# Mutations at the interface between a minibinder and a Sphingomonadales integron protein

The target is an integron protein from Sphingomonadales.

Target sequence: MRGLLLLLPLLAAGCQERSDIDTSRGSTTPAYERVENAAIDEGGLETPVRVGESGPSFPACTARGTTRRLAEGQGLAVRAAPFEGAGQVAELPAGASFFVCTRSIDQRWLGVVFDDAGAASPACGVSRPVADRRAYDGPCRAGWVASASVRLTAG

Starting minibinder: HPSFEDFLDAFEREFERFVRRIMKNHREEMYDINQQIAKVRKYLKKNPGDKKARKYLRQLLIDRIIMHIEFLITMFFLFQFMRLFRLFRRLRA

Structure prediction before any mutation:
């Protein structure tokens, strides 16, 4: 839906977002377990993984992935936000199979959902549609992984 | 027995619903990225030496521009398609 639609940028001159749009949403920080890398303050940078971007006619997460290009014995770091310096909130074992729910705009990061064993469990509730795009709030874990370390699989 | 006109009516309704969903998602994504930009700016006031977070802020600002440009291009083509589709239906009648 995004990332590949940069066909005609000359139309941008007609639409300006006002910078004075109010902040009515409030904070929507997901309930991740904190790890020791947040010892400096409690409000480390976090970006929730959103689900349901394809709409109510599609599963909340439309793809699956597995790890790739990991050194022997390494896991795949799962980060709180889609950037290199973000705190690590989990580690997926090599060969893990997880849901892929979204992609960062720069396409270098994937938002993933997985159970406590690092797997794409039906209990995560993302194989079914959701009514609206929203932050993942189900029983499974969510976070951001480097796209280069993921091989997308057919669902 | 559905007619071809019934099919065209159904297609038009689904297409309009699709366009409305894209517009809603864009509004929500813009809200989200603006909130994230504000959060990162606040974080950098407390952590001015964090070069990776500063790089992230720069990327978020670029991403916001890209998101809006992609939305405008998408809306332009979807609206032009709908105008041509409705013209086709008028000319058939």
């Amino acid at each position: 839906m995004r990332g590949l639609l940069l066909l005609l940028p000359l139309l941008a001159a007609g639409c300006q977002e006002r910078s004075d749009i109010d902040t009515s949403r409030g904070s929507t920080t997901p309930a991740y377990e904190r790890v020791e890398n947040a010892a400096i303050d409690e409000g480390g940078l976090e970006t929730p993984v959103r689900v349901g971007e394809s709409g109510p006619s599609f599963p909340a997460c439309t793809a699956r992935g597995t790890t790739r290009r990991l050194a022997e014995g390494q896991g795949l770091a799962v980060r709180a936000a889609p950037f290199e310096g973000a705190g690590q909130v989990a580690e997926l074992p090599a060969g893990a199979s997880f849901f892929v729910c979204t992609r960062s705009i720069d396409q270098r990061w994937l938002g993933v959902v997985f159970d406590d064993a690092g797997a794409a469990s039906p209990a995560c509730g993302v194989s079914r549609p959701v009514a609206d795009r929203r932050a993942y709030d189900g029983p499974c874990r969510a976070g951001w992984v480097a796209s280069a370390s993921v091989r997308l699989t057919a669902g | 027995h559905p007619s071809f006109e019934d099919f065209l009516d159904a297609f038009e309704r689904e297409f309009e619903r699709f366009v409305r969903r894209i517009m809603k998602n864009h509004r929500e994504e813009m809200y989200d990225i603006n909130q994230q930009i504000a959060k990162v700016r606040k974080y950098l006031k407390k952590n001015p030496g964090d070069k990776k977070a500063r790089k992230y802020l720069r990327q978020l600002l670029i991403d916001r521009i890209i998101m809006h440009i992609e939305f405008l291009i998408t809306m332009f083509f979807l609206f032009q398609f709908m105008r041509l589709f409705r013209l086709f239906r008028r000319l058939r009648a």

All structures and binding effects described here are computed predictions, not laboratory measurements.

## The binder's second helix

The first step puts tyrosine in place of the binder's Gln59, and the predicted effect is negative. Tyrosine lies against target Asp106, as glutamine did, but the binder settles differently. Although binder Gln36 and Ala53 gain contacts, its Asp32 loses a salt bridge to target Arg133, and packing against target Leu45 and Gly85 is reduced. The bulky ring may be hard to accommodate without disturbing other sites. The starting design remains the parent, the best design so far and the basis for the next mutation.

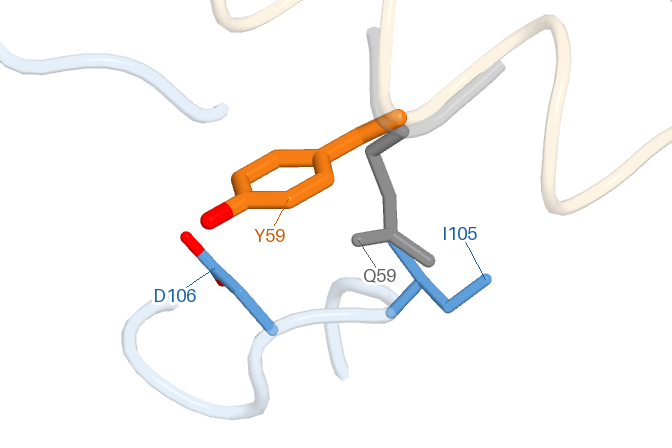
Tyrosine (orange) in place of binder Gln59 (gray), beside target Ile105 and Asp106 (blue). Throughout, dashed lines are the polar contacts of just the one model drawn; the text goes by what most predictions agree on, which may be fewer bonds.

Leucine in place of binder Phe77 leaves predicted binding about the same. Phenylalanine has no stable contact with the target, and leucine only grazes target Leu4, so little is exchanged. The parent is kept.

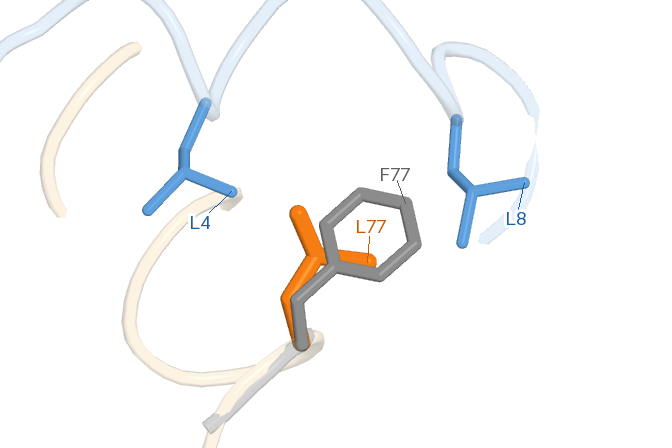
Leucine in place of binder Phe77, with target Leu4 and Leu8.

## The first helix, from Arg133 to Leu45 of the target

Aspartate in place of binder Glu29 is predicted to boost binding. Glutamate only brushes target Arg133, whereas aspartate forms salt bridges with target Arg50 and Arg133. As the binder repositions, its Glu28 takes over from Asp32 in pairing with Arg133, and its Asn25 packs against that arginine and makes a backbone hydrogen bond to it. Since the charge is unchanged, the gain probably comes from geometry, with the shorter side chain holding its carboxylate where the arginines can share it. This design becomes the parent.

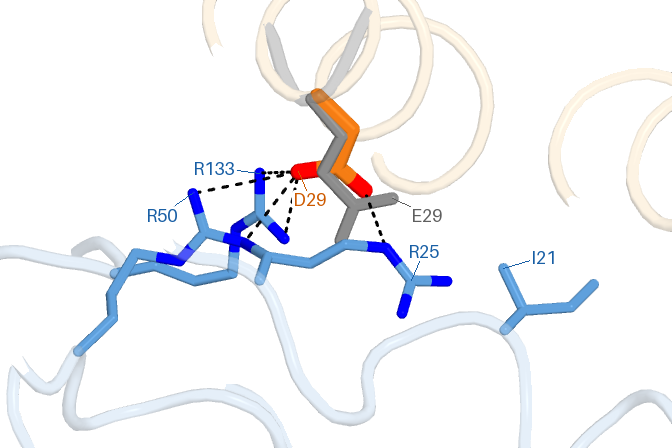
Aspartate in place of binder Glu29, with target residues including Arg50 and Arg133.

With glutamine in place of binder Tyr43, the predicted effect is negative. The tyrosine ring rests on target Leu45, which glutamine hardly reaches. A flexible, polar side chain is probably a poorer cover for leucine than a flat ring, and Tyr43 stays.

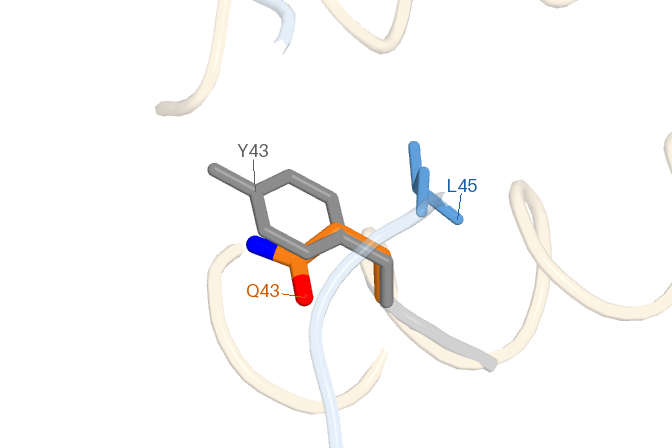
Glutamine in place of binder Tyr43, next to target Leu45.

The next step, leucine in place of binder Asp29, is predicted to diminish binding sharply. Leucine cannot form the salt bridges to target Arg50 and Arg133 and makes only a glancing contact with the latter. Binder Asn25 also lets go of Arg133, and Gln59 leaves target Asp106. Binder Asp32 pairs with Arg133 again, but evidently does not compensate. A well-placed negative charge at position 29 seems to organize this whole patch, and the parent keeps its aspartate.

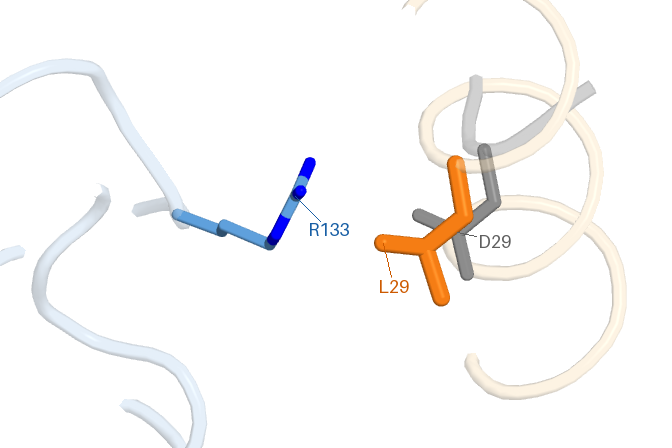
Leucine in place of binder Asp29, near target Arg133.

Leucine in place of binder Tyr31 has a neutral predicted effect. Neither side chain makes a lasting contact with the target, and the mutation is not carried forward.

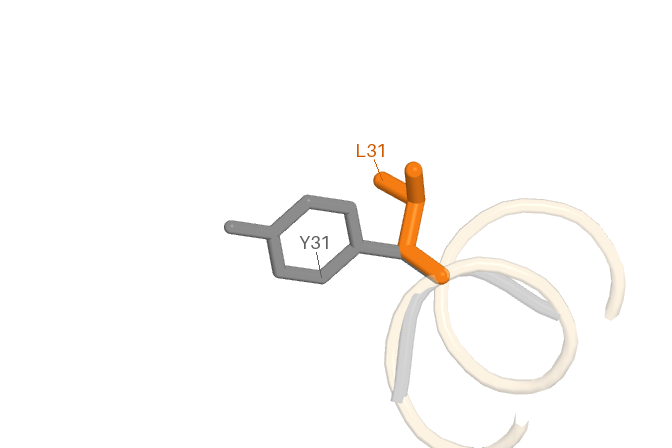
Leucine in place of binder Tyr31, with no target residue near enough to draw.

Predicted binding is also essentially unchanged with leucine in place of binder Asp32. The salt bridge to target Arg50 gives way to packing against the same residue, and binder Asp29 loses its bridge to Arg50 too. Arginine offers a hydrocarbon stretch as well as a charge, so nonpolar contact may offset the lost pairing. The parent stands.

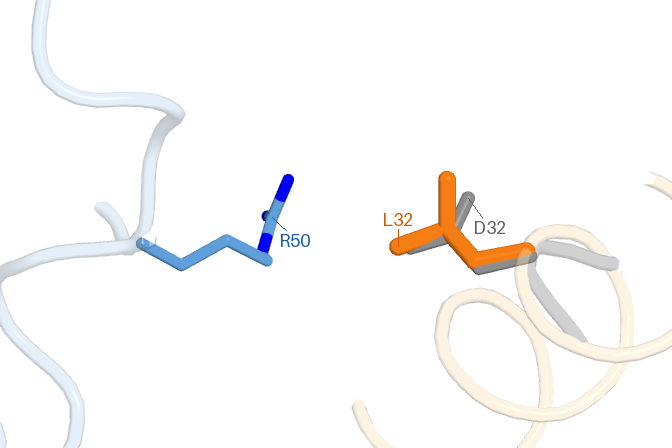
Leucine in place of binder Asp32, beside target Arg50.

Histidine in place of binder Tyr43 makes no appreciable difference to the prediction. Like tyrosine, and unlike glutamine, it packs against target Leu45, which suggests that a flat ring matters more here than the tyrosine hydroxyl. Tyr43 is retained.

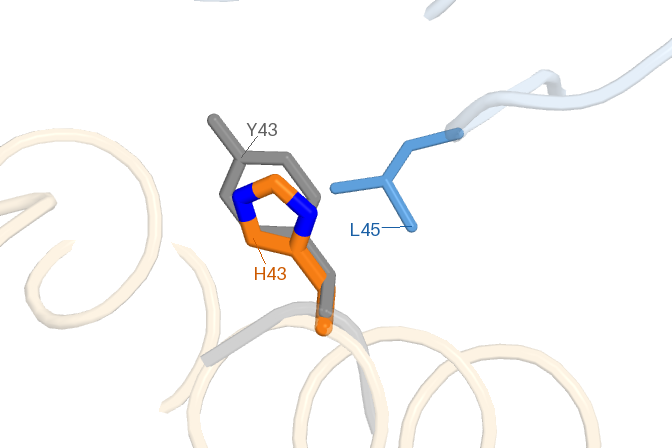
Histidine in place of binder Tyr43, against target Leu45.

## The second helix, near target Asp106 and beyond

For phenylalanine in place of binder Asp63, the predicted effect is strongly negative. The aspartate packs on target Ile105 close to the like charge of Asp106, while phenylalanine removes that apparent repulsion and packs on both residues. Binder Gln59 loses its contact with Asp106, and Lys52 and Ala53 come against target Phe83. These contacts do not readily explain so large a loss, though the ring may be too bulky for the site. The parent keeps Asp63.

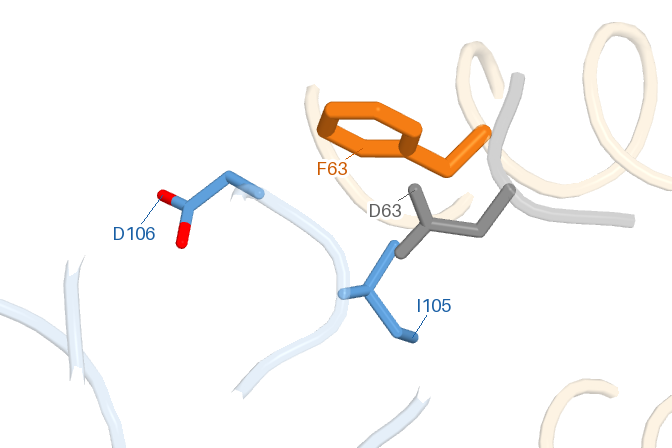
Phenylalanine in place of binder Asp63, with target Ile105 and Asp106.

Leucine in place of binder Phe77, now tested in the Asp29 parent, is again neutral for predicted binding. This time the leucine skims target Leu7, which suggests that it has no fixed partner. It is not adopted.

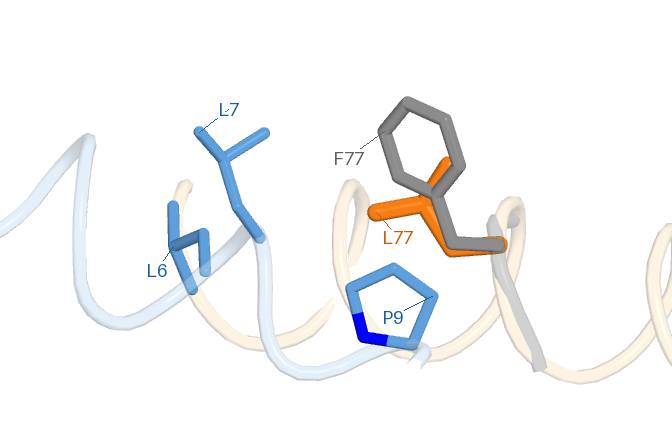
Leucine in place of binder Phe77, with target Leu6, Leu7 and Pro9.

## The target's loop at Leu45 and Glu46

Arginine in place of binder Lys39 leaves the prediction much as it was. Lysine donates a hydrogen bond to the backbone of target Glu46, whereas arginine only lightly touches Leu45 and Glu46. That particular bond therefore appears dispensable, at least when the side chain remains long and positive. The parent is unchanged.

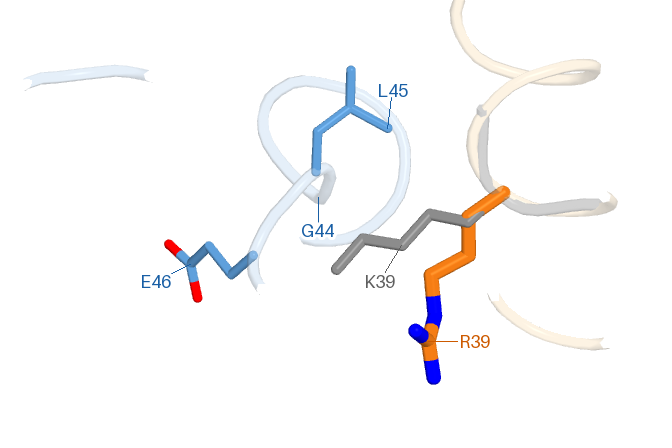
Arginine in place of binder Lys39, along target Gly44, Leu45 and Glu46.

Isoleucine in place of binder Lys39 is predicted to diminish binding greatly. It too lacks the hydrogen bond, and it scarcely meets target Leu45. The binder shifts, gaining contacts with target Phe83 and Thr47 but losing the bridge from its Asp29 to target Arg50 and the packing of its Gln59 on target Asp106. Given the arginine result, the likelier cause is the loss of length or positive charge beside an acidic loop. Lys39 stays.

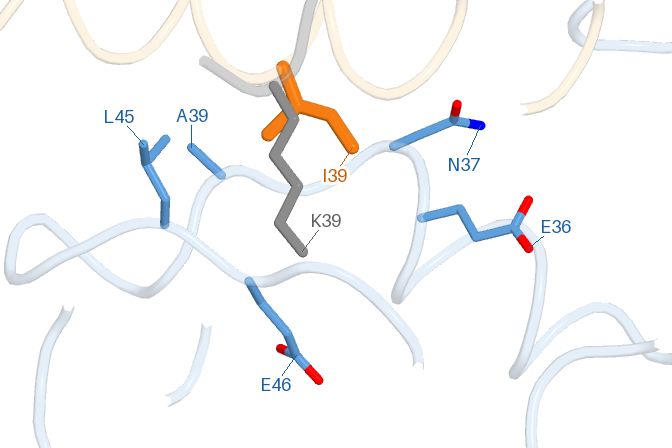
Isoleucine in place of binder Lys39, with target residues including Leu45 and Glu46.

## The target's N-terminal segment

With arginine in place of binder Phe77, predicted binding holds roughly steady. Where phenylalanine had no settled partner, arginine brushes target Leu10, and a salt bridge appears elsewhere between binder Lys46 and target Asp41. Position 77 thus seems indifferent to aromatic, aliphatic or charged side chains, and the parent is kept.

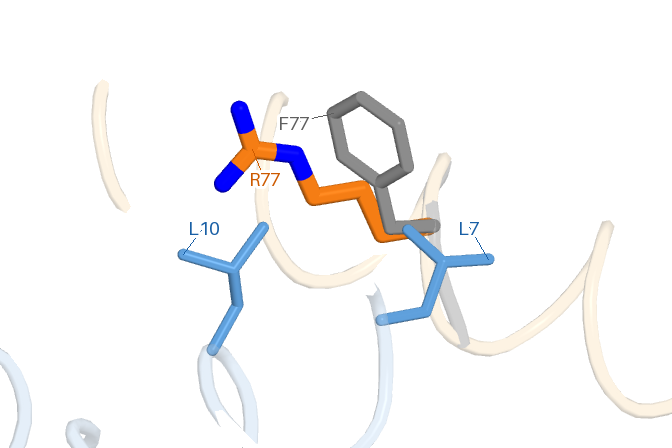
Arginine in place of binder Phe77, near target Leu7 and Leu10.

## Around target Arg50 and Thr47

Isoleucine in place of binder Asp32 has a negative predicted effect. It trades the salt bridge to target Arg50 for packing, just as the tolerated leucine does, so loss of charge alone cannot account for the result. Isoleucine branches next to the backbone and may suit this helical position less well. The mutation is dropped.

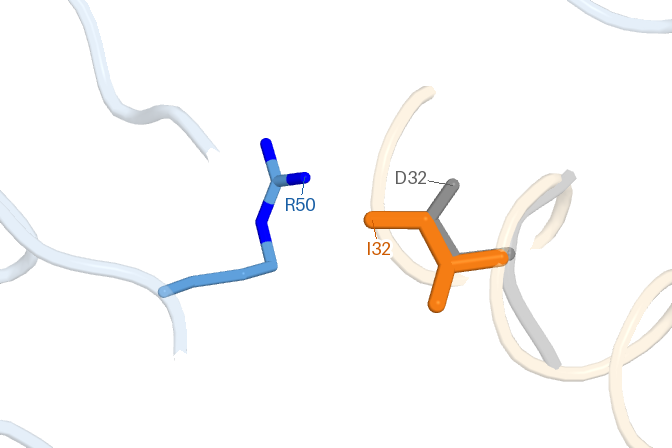
Isoleucine in place of binder Asp32, beside target Arg50.

Glutamate in place of binder Gln36 is predicted to diminish binding. It preserves the hydrogen bond to target Thr47 and adds packing there, while binder Asp32, Ile33 and Tyr43 gain contacts. However, binder Lys24 loses its salt bridge to target Asp132, and binder Asn25 releases target Arg133. The cost may lie in this rearrangement, or in bringing a negative charge to an already acidic loop. Gln36 remains.

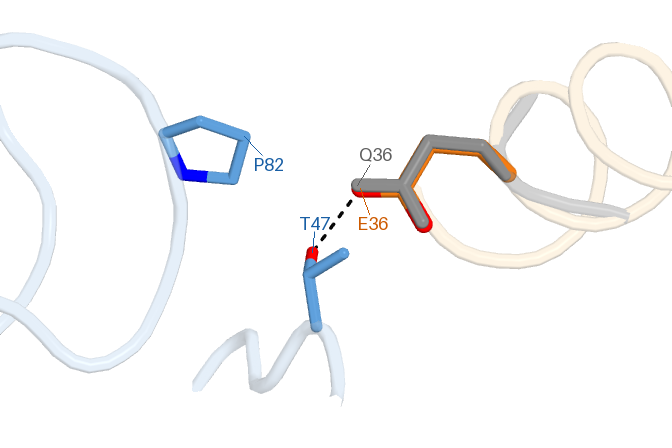
Glutamate in place of binder Gln36, with target Thr47 and Pro82.

## Between target Leu45 and Phe83

Leucine in place of binder Ala53 has a positive predicted effect. Alanine sits at the edge of contact with target Leu45 and Phe83, whereas leucine reaches far enough to pack on the Phe83 ring. Binder Gln36 gains a hydrogen bond to the backbone of target Leu45, although the bridge from binder Lys24 to target Asp132 is lost. The larger nonpolar side chain probably fills space that alanine leaves open. This design, which also carries Asp29, becomes the parent.

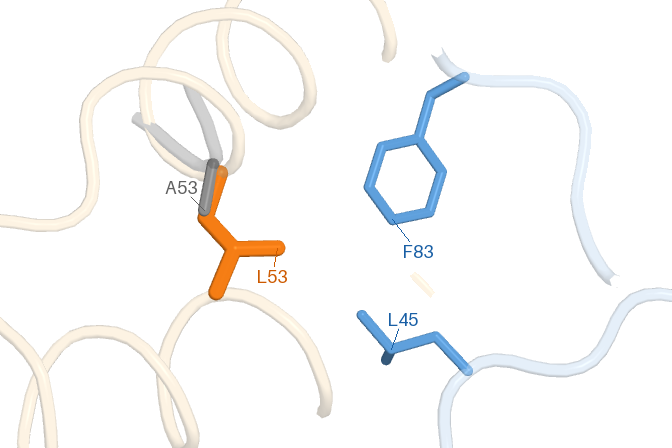
Leucine in place of binder Ala53, with target Leu45 and Phe83.

## Binder positions 22 and 68

Valine in place of binder Ile22 has no evident effect on predicted binding. Neither residue engages the target consistently, and the parent is retained.

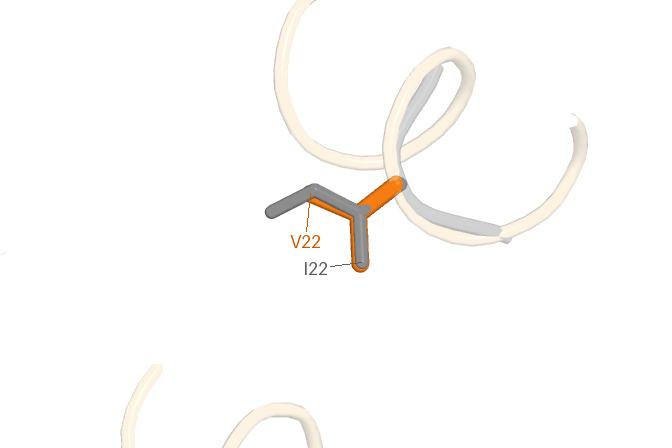
Valine in place of binder Ile22, with no target residue within drawing range.

For methionine in place of binder His68, the predicted effect is likewise neutral. Position 68 has no steady target contact before or after, and new packing between binder Phe18 and target Leu10 brings no clear benefit. His68 stays.

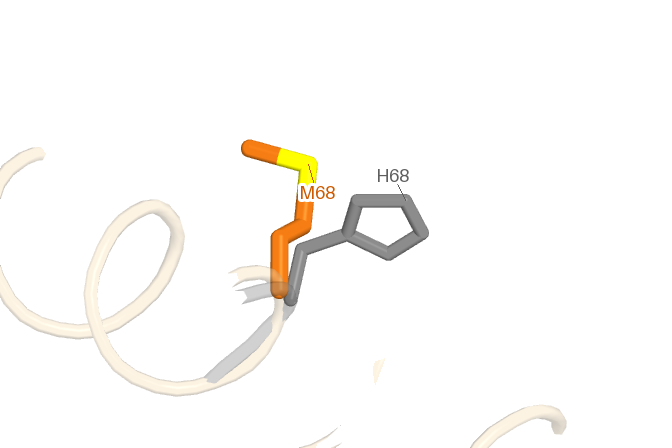
Methionine in place of binder His68, with no target residue close enough to show.

## What the predictions favor

The best design carries aspartate in place of Glu29 and leucine in place of Ala53. Its predicted binding is far better than that of the starting design, and its interface is modelled with confidence.

Final minibinder: HPSFEDFLDAFEREFERFVRRIMKNHREDMYDINQQIAKVRKYLKKNPGDKKLRKYLRQLLIDRIIMHIEFLITMFFLFQFMRLFRLFRRLRA

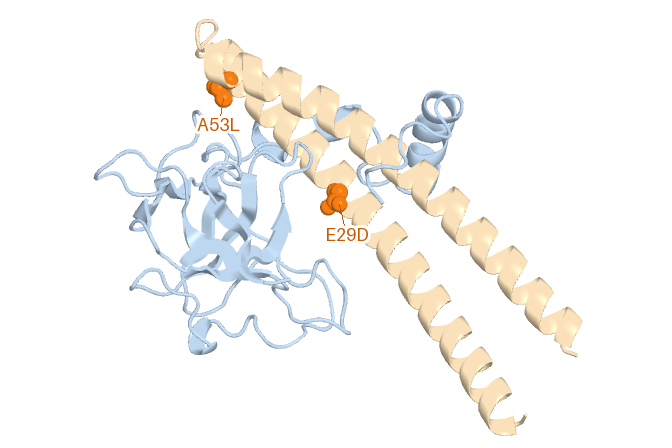
The final complex, with the target in pale blue, the binder in pale orange and the side chains that differ from the start as orange spheres.

The target is modelled as binding through its loops. At its Arg50 and Arg133, the predictions favor an acidic patch on the binder's first helix, centered on aspartate at position 29 and flanked by Glu28 and Asp32, with Asn25 supporting the hold on Arg133. Around target Leu45, they favor a flat ring at binder position 43, a long, positive side chain at 39 and neutral glutamine at 36. On the second helix, they favor leucine at 53, which joins binder Tyr56 against target Phe83, and the original Gln59 and Asp63 beside target Asp106 and Ile105. Binder positions 22, 31, 68 and 77 tolerate the replacements tested but gain nothing from them.

The predictions argue against leucine at binder position 29, isoleucine at 32 or 39, glutamate at 36, glutamine at 43 and the aromatic rings tried at 59 and 63. Because the binder's placement shifts with every mutation, added local contact is an unreliable guide. The side chains favored here are those that fit their own site while preserving the hold on the target's Arg133, Leu45 and Phe83.